Biochemist: The target is addiction module toxin RelE from Coriobacteriia, and this site mixes greasy helical side chains with acidic and basic ones. How does an antibody Fv cover the former without stranding the charges away from water?

Target: MNYTEGFLDDAAAIWSERVKRSLVQALAALESFPEIGSTDVADSIRERYGSEVRKMTVGSFILVYEYDRTADEVWVYGLVPMRRAR

Starting Fv: VH: EVQLVESGGGLVKPGGSLRLSCAASGFTFDFSRMHWVRQTPEKRLEWVATISASSSKTYFPDSVKGRFTISRDNAKNSLYLQMNSLRAEDTAVYYCARSDLFGELLSGNGMDVWGQGTTVTVSS VL: DIVMTQTPLSLSVTPGQPASISCKSSQRPRTKHGQQLFNWYLQKPGQSPQLLIYYASKRASGVPDRFSGSGSGTDFTLKISRVEAEDVGVYYCMQRHQNLITFGGGTKVEIK

Backbone model:
Amino acid sequence: MNYTEGFLDDAAAIWSERVKRSLVQALAALESFPEIGSTDVADSIRERYGSEVRKMTVGSFILVYEYDRTADEVWVYGLVPMRRAR
Amino acid sequence: EVQLVESGGGLVKPGGSLRLSCAASGFTFDFSRMHWVRQTPEKRLEWVATISASSSKTYFPDSVKGRFTISRDNAKNSLYLQMNSLRAEDTAVYYCARSDLFGELLSGNGMDVWGQGTTVTVSS
Amino acid sequence: DIVMTQTPLSLSVTPGQPASISCKSSQRPRTKHGQQLFNWYLQKPGQSPQLLIYYASKRASGVPDRFSGSGSGTDFTLKISRVEAEDVGVYYCMQRHQNLITFGGGTKVEIK
Repeated sequence: MNYTEGFLDDAAAIWSERVKRSLVQALAALESFPEIGSTDVADSIRERYGSEVRKMTVGSFILVYEYDRTADEVWVYGLVPMRRAR
Repeated sequence: EVQLVESGGGLVKPGGSLRLSCAASGFTFDFSRMHWVRQTPEKRLEWVATISASSSKTYFPDSVKGRFTISRDNAKNSLYLQMNSLRAEDTAVYYCARSDLFGELLSGNGMDVWGQGTTVTVSS
Repeated sequence: DIVMTQTPLSLSVTPGQPASISCKSSQRPRTKHGQQLFNWYLQKPGQSPQLLIYYASKRASGVPDRFSGSGSGTDFTLKISRVEAEDVGVYYCMQRHQNLITFGGGTKVEIK
């Protein structure tokens, strides 16, 4: 699992223990099943994070990531409030 | 206070087995990626194993792969290293260490908390 | 296999003077975004290692601002602007390549 500075900044803003636990669970799911997330992302998300990104719901947030199948690497890009993921 | 305490070190013959434990306190253990790192008598640091917060992934260098197993029990705040087929070159002080997602250290596998170590000696 | 080479192997410094430690990796990490997955640790006499620098240049919590890290790719440097008696010990670099972690051989820093 690889985390961008943008994701680390987003994660550092999380104050809720419940949201932190949900995020940890989502990251664990990605390590086991890197293709579990949806490829149906909003154009604004693709413009910001790239065309190959996937999304997962984490509470009221969208976790944005990419799976590089050739390298077998997951890159976690951001944690975006749902209201801003449209 | 954040603390890690290793135990289970000792003297063992080549080909033998040993299980190390690491007790964690003062933080949310299941948020942390955990590691074992050993220090040889020559004072070299060698990474030994990593386990993800949920135990879903484990990673090892080729030098110990297939001989060592890492596990954790998040309910008991405990990390384990099972060492099998021990060799003289496995003689070292074994540290457990954490990387915390919310401490901004996970991205580099930065190990911000280390235990005091437990000594493993593999000798005839 | 990846090798991390530290220079010098030992360094004797007059108190209050600067110190510089180099670490070179035999292989550039394959990162999609050019992130420097590179750390520095200090092991003081009789203690466990402690994290000084992560992400090549970010100071860990409680680390004095006289410590600074720099570099990219295969070449990294730790600088101590004014060495103090408490800074003695062995300094280790560390780099992650994908899911593998490699430490440097160490640099011993002593007061002259």

Structural biologist: Every structure and outcome here is a computed prediction, not a laboratory measurement. H: and L: mark the binder's heavy and light chains, each numbered sequentially, and unprefixed residues are the target's. Each round is compared with the parent, the best design so far.

Biochemist: What comes of H: alanine 53 to leucine, L: threonine 31 to serine, L: glutamine 35 to glutamate and L: glutamine 36 to arginine?

Structural biologist: Predicted affinity rises, and this becomes the parent. Unlike the alanine, H:Leu53 rests against Glu31, with a backbone hydrogen bond, and neighbouring H:Ser54 also bonds there. L:Ser31 settles against Trp75, while L:Glu35 and L:Arg36 lack steady partners. No single edit can take the credit.

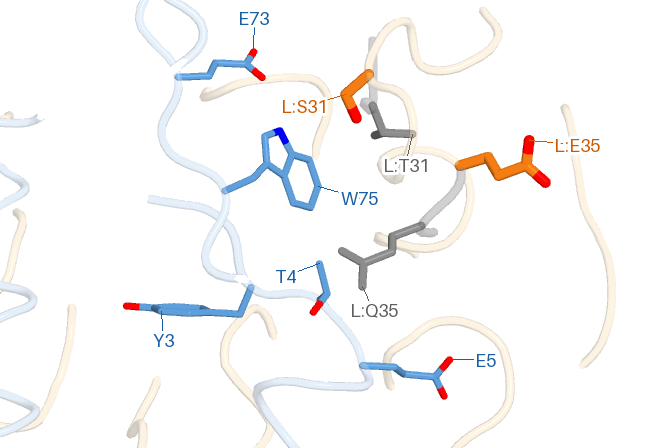
L: glutamine 35 to glutamate and L: threonine 31 to serine near Thr4 and Trp75, with old side chains gray, new ones orange and target residues blue. These views use one predicted model apiece and draw its polar contacts as dashes; a bond that most other predictions lack is treated as absent in the text.

Biochemist: And H: phenylalanine 102 to aspartate, in CDR-H3?

Structural biologist: It is predicted to bind far worse. The ring lies against Lys20, Leu23 and Val24, whereas the variant cannot be placed reliably. Burying a carboxylate on that largely nonpolar surface is probably costly.

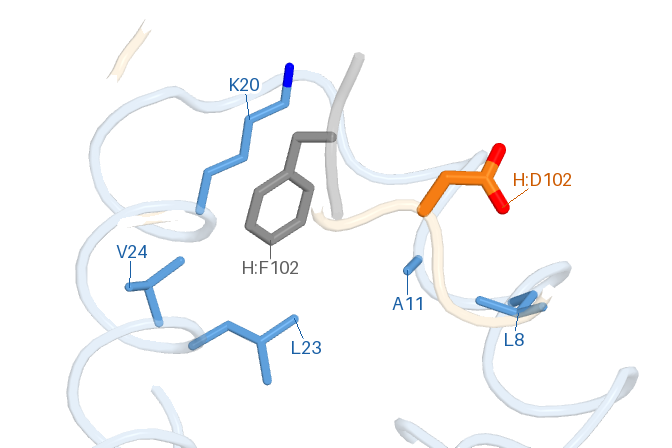
H: phenylalanine 102 to aspartate, overlaid on the parent's pose near Leu23 and Val24.

Biochemist: What about H: leucine 106 to lysine with H: asparagine 109 to aspartate?

Structural biologist: The pair is expected to help and is kept. The leucine's contact with Ala12 disappears, and neither new side chain holds the target steadily, though H:Phe102 gains Ala11. The contacts leave the gain largely unexplained.

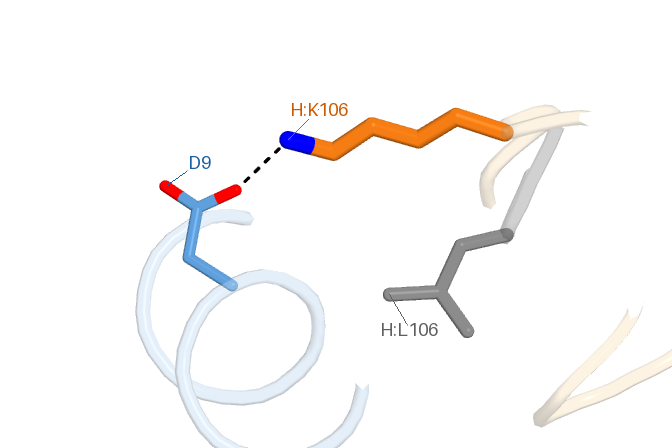
H: leucine 106 to lysine near Asp9, with the old binder overlaid on the new pose.

Biochemist: H: serine 54 to histidine, with L: lysine 58 to valine?

Structural biologist: Predicted affinity falls, so the parent stays. H:His54 trades hydrogen bonds with Glu31 for contact with Ala28, and L:Val58 cannot form the lysine's salt bridge to Glu5. Either edit could be responsible.

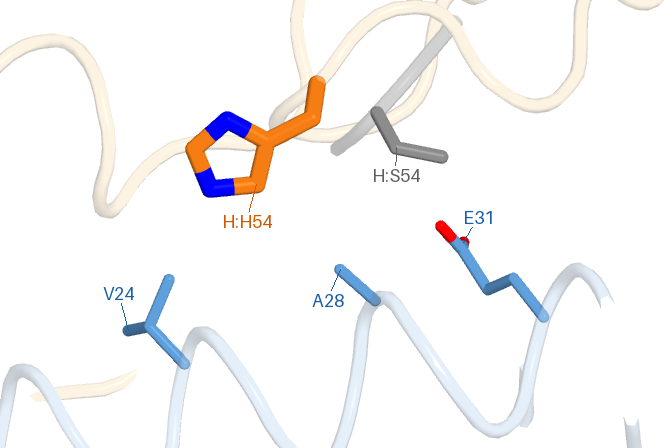
H: serine 54 to histidine beside Ala28 and Glu31.

Biochemist: How do H: serine 56 to asparagine and L: glutamate 35 to arginine fare?

Structural biologist: They are predicted to impair binding and are dropped. The hydrogen bond from H:Ser56 to Glu31 gives way to one with Ala28's backbone, and its CDR-H2 neighbours lose their Glu31 bonds too. L:Arg35 gives up the Thr4 contact that glutamate makes in this parent.

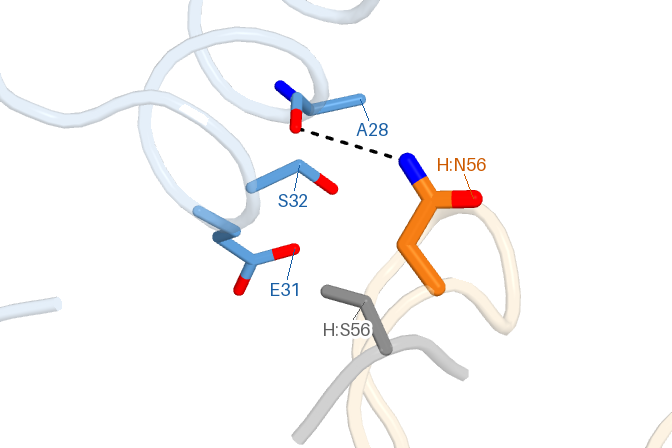
H: serine 56 to asparagine near Ala28, Glu31 and Ser32.

Biochemist: What about H: phenylalanine 102 to leucine?

Structural biologist: Predicted affinity is about unchanged, and the parent stands. Leucine keeps Leu23 but loses Ala11, Lys20 and Val24. Staying hydrophobic seems to suffice in this background.

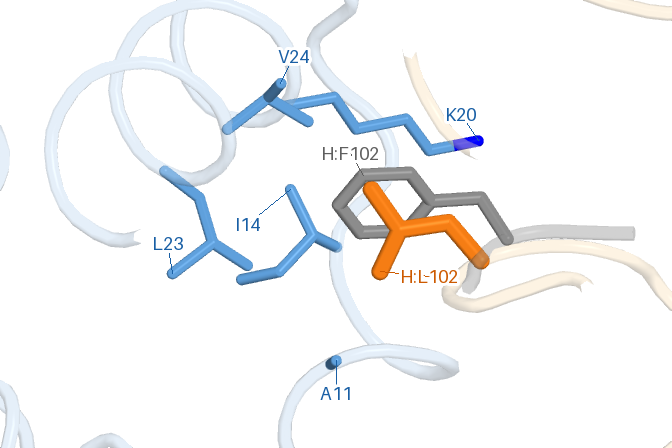
H: phenylalanine 102 to leucine among Ala11, Lys20, Leu23 and Val24.

Biochemist: H: phenylalanine 31 to glutamine, H: leucine 53 to glutamine and H: lysine 57 to tyrosine?

Structural biologist: That set is expected to hurt badly and is discarded. In CDR-H1, H:Phe31 covers Lys20, Arg21 and Val24, while glutamine only grazes Arg21. H:Gln53 loses the Glu31 bond, although H:Tyr57 engages that residue. Lost hydrophobic cover is a plausible cause.

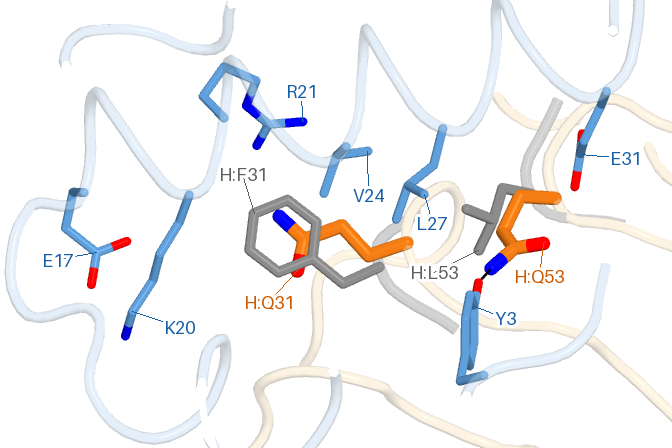
H: phenylalanine 31 and H: leucine 53, each to glutamine, near Arg21, Val24 and Glu31.

Biochemist: And L: arginine 96 to lysine, in CDR-L3?

Structural biologist: This is predicted to improve binding and carries forward. Lysine keeps the hydrogen bond to Asn2 and adds one to Met1's backbone, which arginine makes in the starting design but not in this parent. The compact amine may fit the target's terminus more easily.

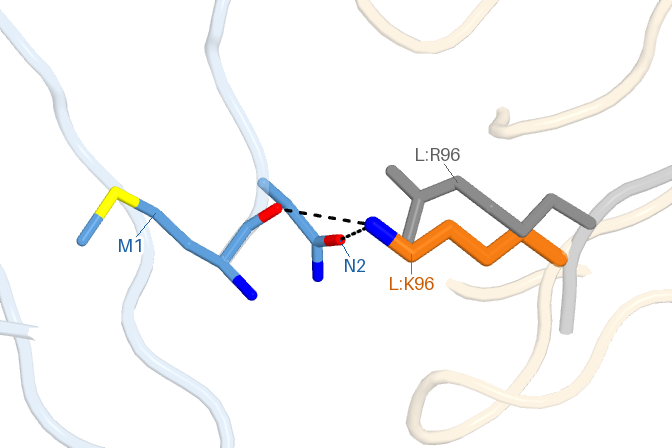
L: arginine 96 to lysine beside Met1 and Asn2.

Biochemist: What of H: phenylalanine 31 to tyrosine, H: serine 54 to glycine, L: arginine 30 to valine and L: histidine 97 to leucine?

Structural biologist: The variant is predicted to bind worse and is set aside. H:Tyr31 keeps the ring's contacts and bonds to Glu17, but H:Gly54 loses Glu31, and L:Val30 forfeits salt bridges to Asp68 and Glu73. L:Leu97, like the histidine, only brushes Glu73. The polar losses may outweigh the gain.

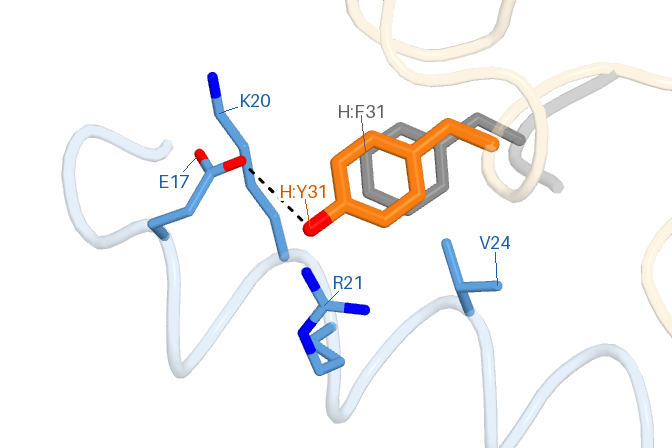
H: phenylalanine 31 to tyrosine near Glu17, Lys20, Arg21 and Val24.

Biochemist: H: aspartate 30 to serine, with L: alanine 56 to valine?

Structural biologist: Predicted affinity rises, giving a new parent. H:Ser30 surrenders a salt bridge to Arg21, and L:Val56 has no more steady contact than the alanine. Elsewhere H:Arg33 meets Tyr3 and H:Lys106 meets Ala12 while other contacts lapse, so the benefit may be indirect.

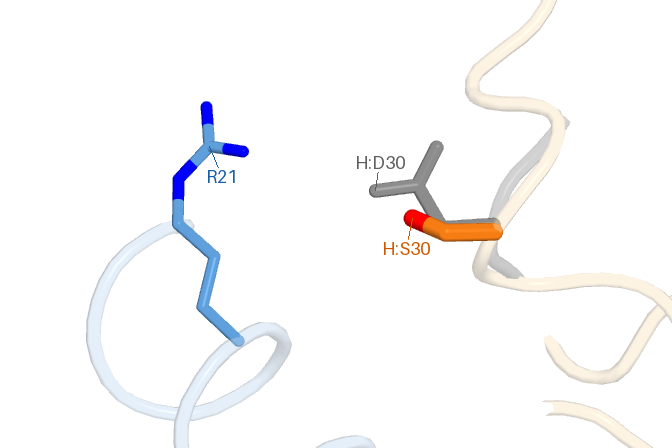
H: aspartate 30 to serine beside Arg21.

Biochemist: How about H: serine 54 to aspartate and L: lysine 32 to arginine?

Structural biologist: Predicted binding holds level, and neither is adopted in this round. H:Asp54 leaves Glu31 for Ala28, while H:Arg33 forms a salt bridge to Glu31, perhaps compensating. L:Arg32, like the lysine, finds no lasting partner.

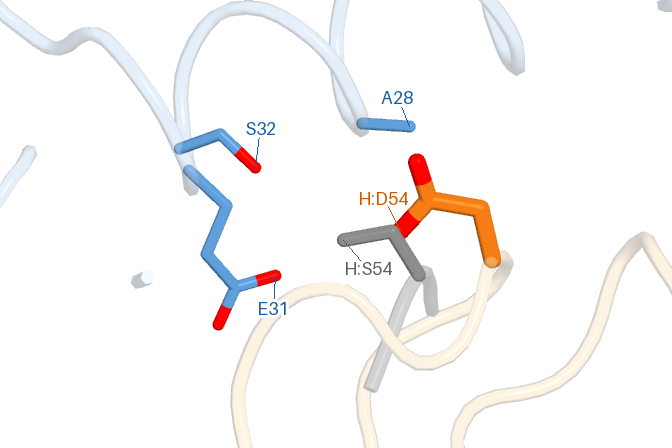
H: serine 54 to aspartate near Ala28, Glu31 and Ser32.

Biochemist: What does H: phenylalanine 102 to leucine do in the current parent?

Structural biologist: Here it is expected to hurt, so phenylalanine stays. Both side chains reach Lys20, Leu23 and Val24, but adjacent H:Leu101 loses Ala11. The smaller side chain may be adequate only in some surroundings.

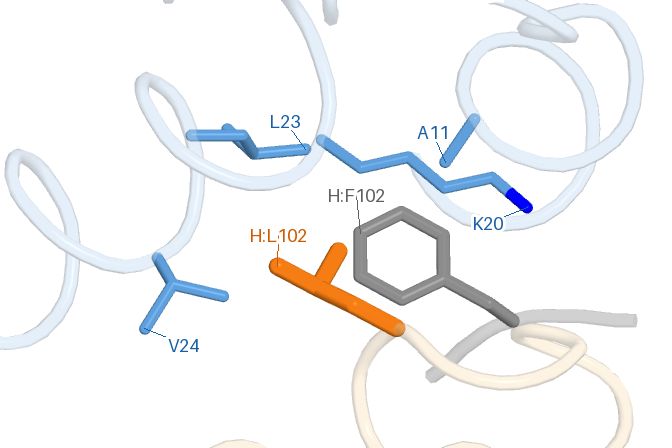
H: phenylalanine 102 to leucine against Ala11, Lys20, Leu23 and Val24.

Biochemist: H: serine 54 to aspartate, H: serine 55 to glycine and H: serine 107 to threonine?

Structural biologist: This combination is predicted to bind better and becomes the parent. H:Asp54 again moves to Ala28 as H:Arg33 pairs with Glu31. H:Gly55 loses a faint Glu31 contact, and H:Thr107 skims Leu8 as serine does. Glycine might ease the loop's turn, but the contacts hardly distinguish this from the earlier aspartate round.

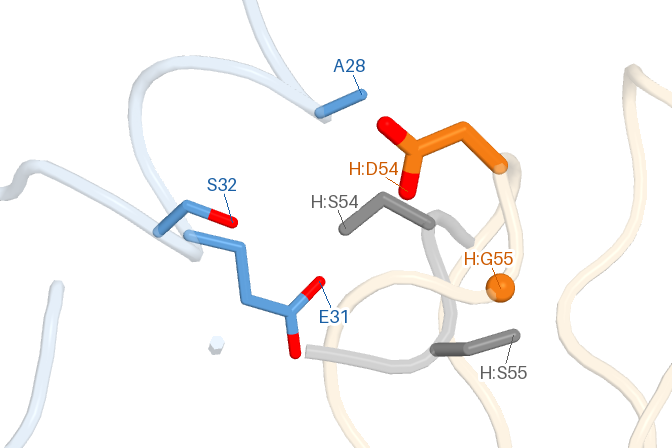
H: serine 54 to aspartate and H: serine 55 to glycine near Ala28 and Glu31.

Biochemist: And H: glycine 108 to lysine?

Structural biologist: Predicted affinity falls, and glycine is retained. A glancing contact with Leu8 becomes a close one, but H:Lys106 loses its own hold there, which suggests crowding.

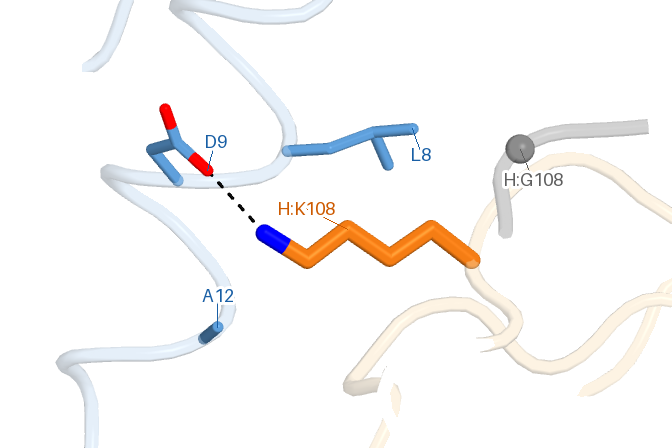
H: glycine 108 to lysine near Leu8, Asp9 and Ala12, with the old binder overlaid on the new pose.

Biochemist: What about H: leucine 53 to tryptophan with H: phenylalanine 102 to tryptophan?

Structural biologist: They are predicted to impair binding severely and are dropped. Both original residues touch Val24, and the variant has no trustworthy placement. The larger rings may not fit, though their effects cannot be separated.

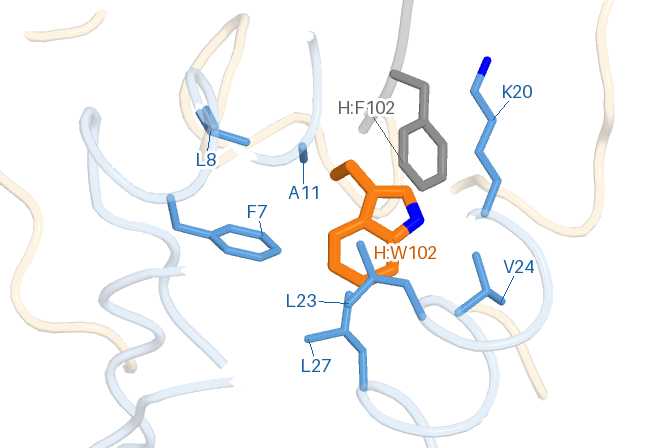
H: phenylalanine 102 to tryptophan, overlaid on the parent's pose near Ala11, Leu23 and Val24.

Biochemist: H: leucine 53 to valine, H: lysine 57 to asparagine and H: phenylalanine 102 to glutamate?

Structural biologist: Predicted affinity falls sharply, so the parent remains. The originals contact Val24, Glu31 and Ser32, and the patch around Leu23, but no convincing complex emerges for the variant. An acid replacing H:Phe102 is the likely suspect, given the aspartate result.

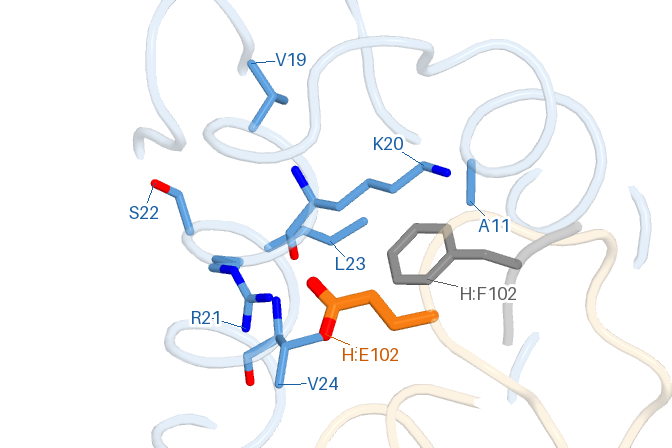
H: phenylalanine 102 to glutamate, overlaid on the parent's pose near Lys20, Leu23 and Val24.

Biochemist: Which design is best overall?

Structural biologist: The parent from round thirteen, which accumulates the edits of rounds one, three, eight, ten and thirteen. It is predicted to bind far better than the start, with a confidently modelled interface.

Final Fv: VH: EVQLVESGGGLVKPGGSLRLSCAASGFTFSFSRMHWVRQTPEKRLEWVATISLDGSKTYFPDSVKGRFTISRDNAKNSLYLQMNSLRAEDTAVYYCARSDLFGELKTGDGMDVWGQGTTVTVSS VL: DIVMTQTPLSLSVTPGQPASISCKSSQRPRSKHGERLFNWYLQKPGQSPQLLIYYVSKRASGVPDRFSGSGSGTDFTLKISRVEAEDVGVYYCMQKHQNLITFGGGTKVEIK

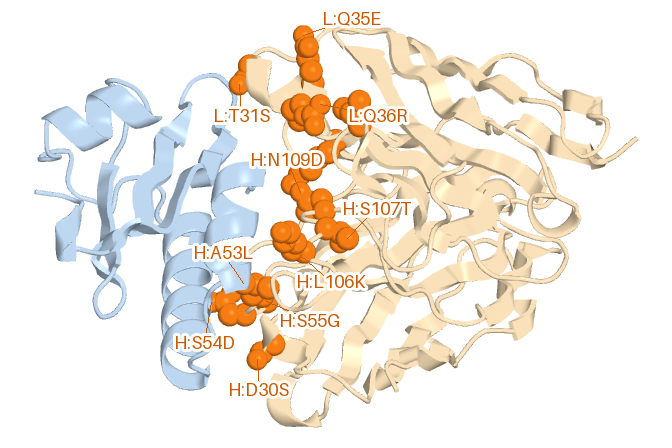
The final complex, target pale blue and binder pale orange, with side chains that differ from the start as orange spheres.

Biochemist: So what does this target want from a binder?

Structural biologist: The predictions favor hydrophobic cover around Val24, supplied by H:Phe102, H:Phe31 and H:Leu53, with the firmest evidence for phenylalanine at H:102. Around that core they favor basic partners for the target's acids: H:Arg33 for Glu31, H:Lys106 for Asp9, L:Arg36 and L:Lys58 for Glu5, and L:Arg30 for Asp68, though none is tested alone. Lysine at L:96 is preferred for hydrogen bonding to Met1 and Asn2. They disfavor acids at H:102 and lysine at H:108 and, less certainly because the edits come grouped, making the core polar, enlarging it with tryptophans, or removing the light chain's salt bridges.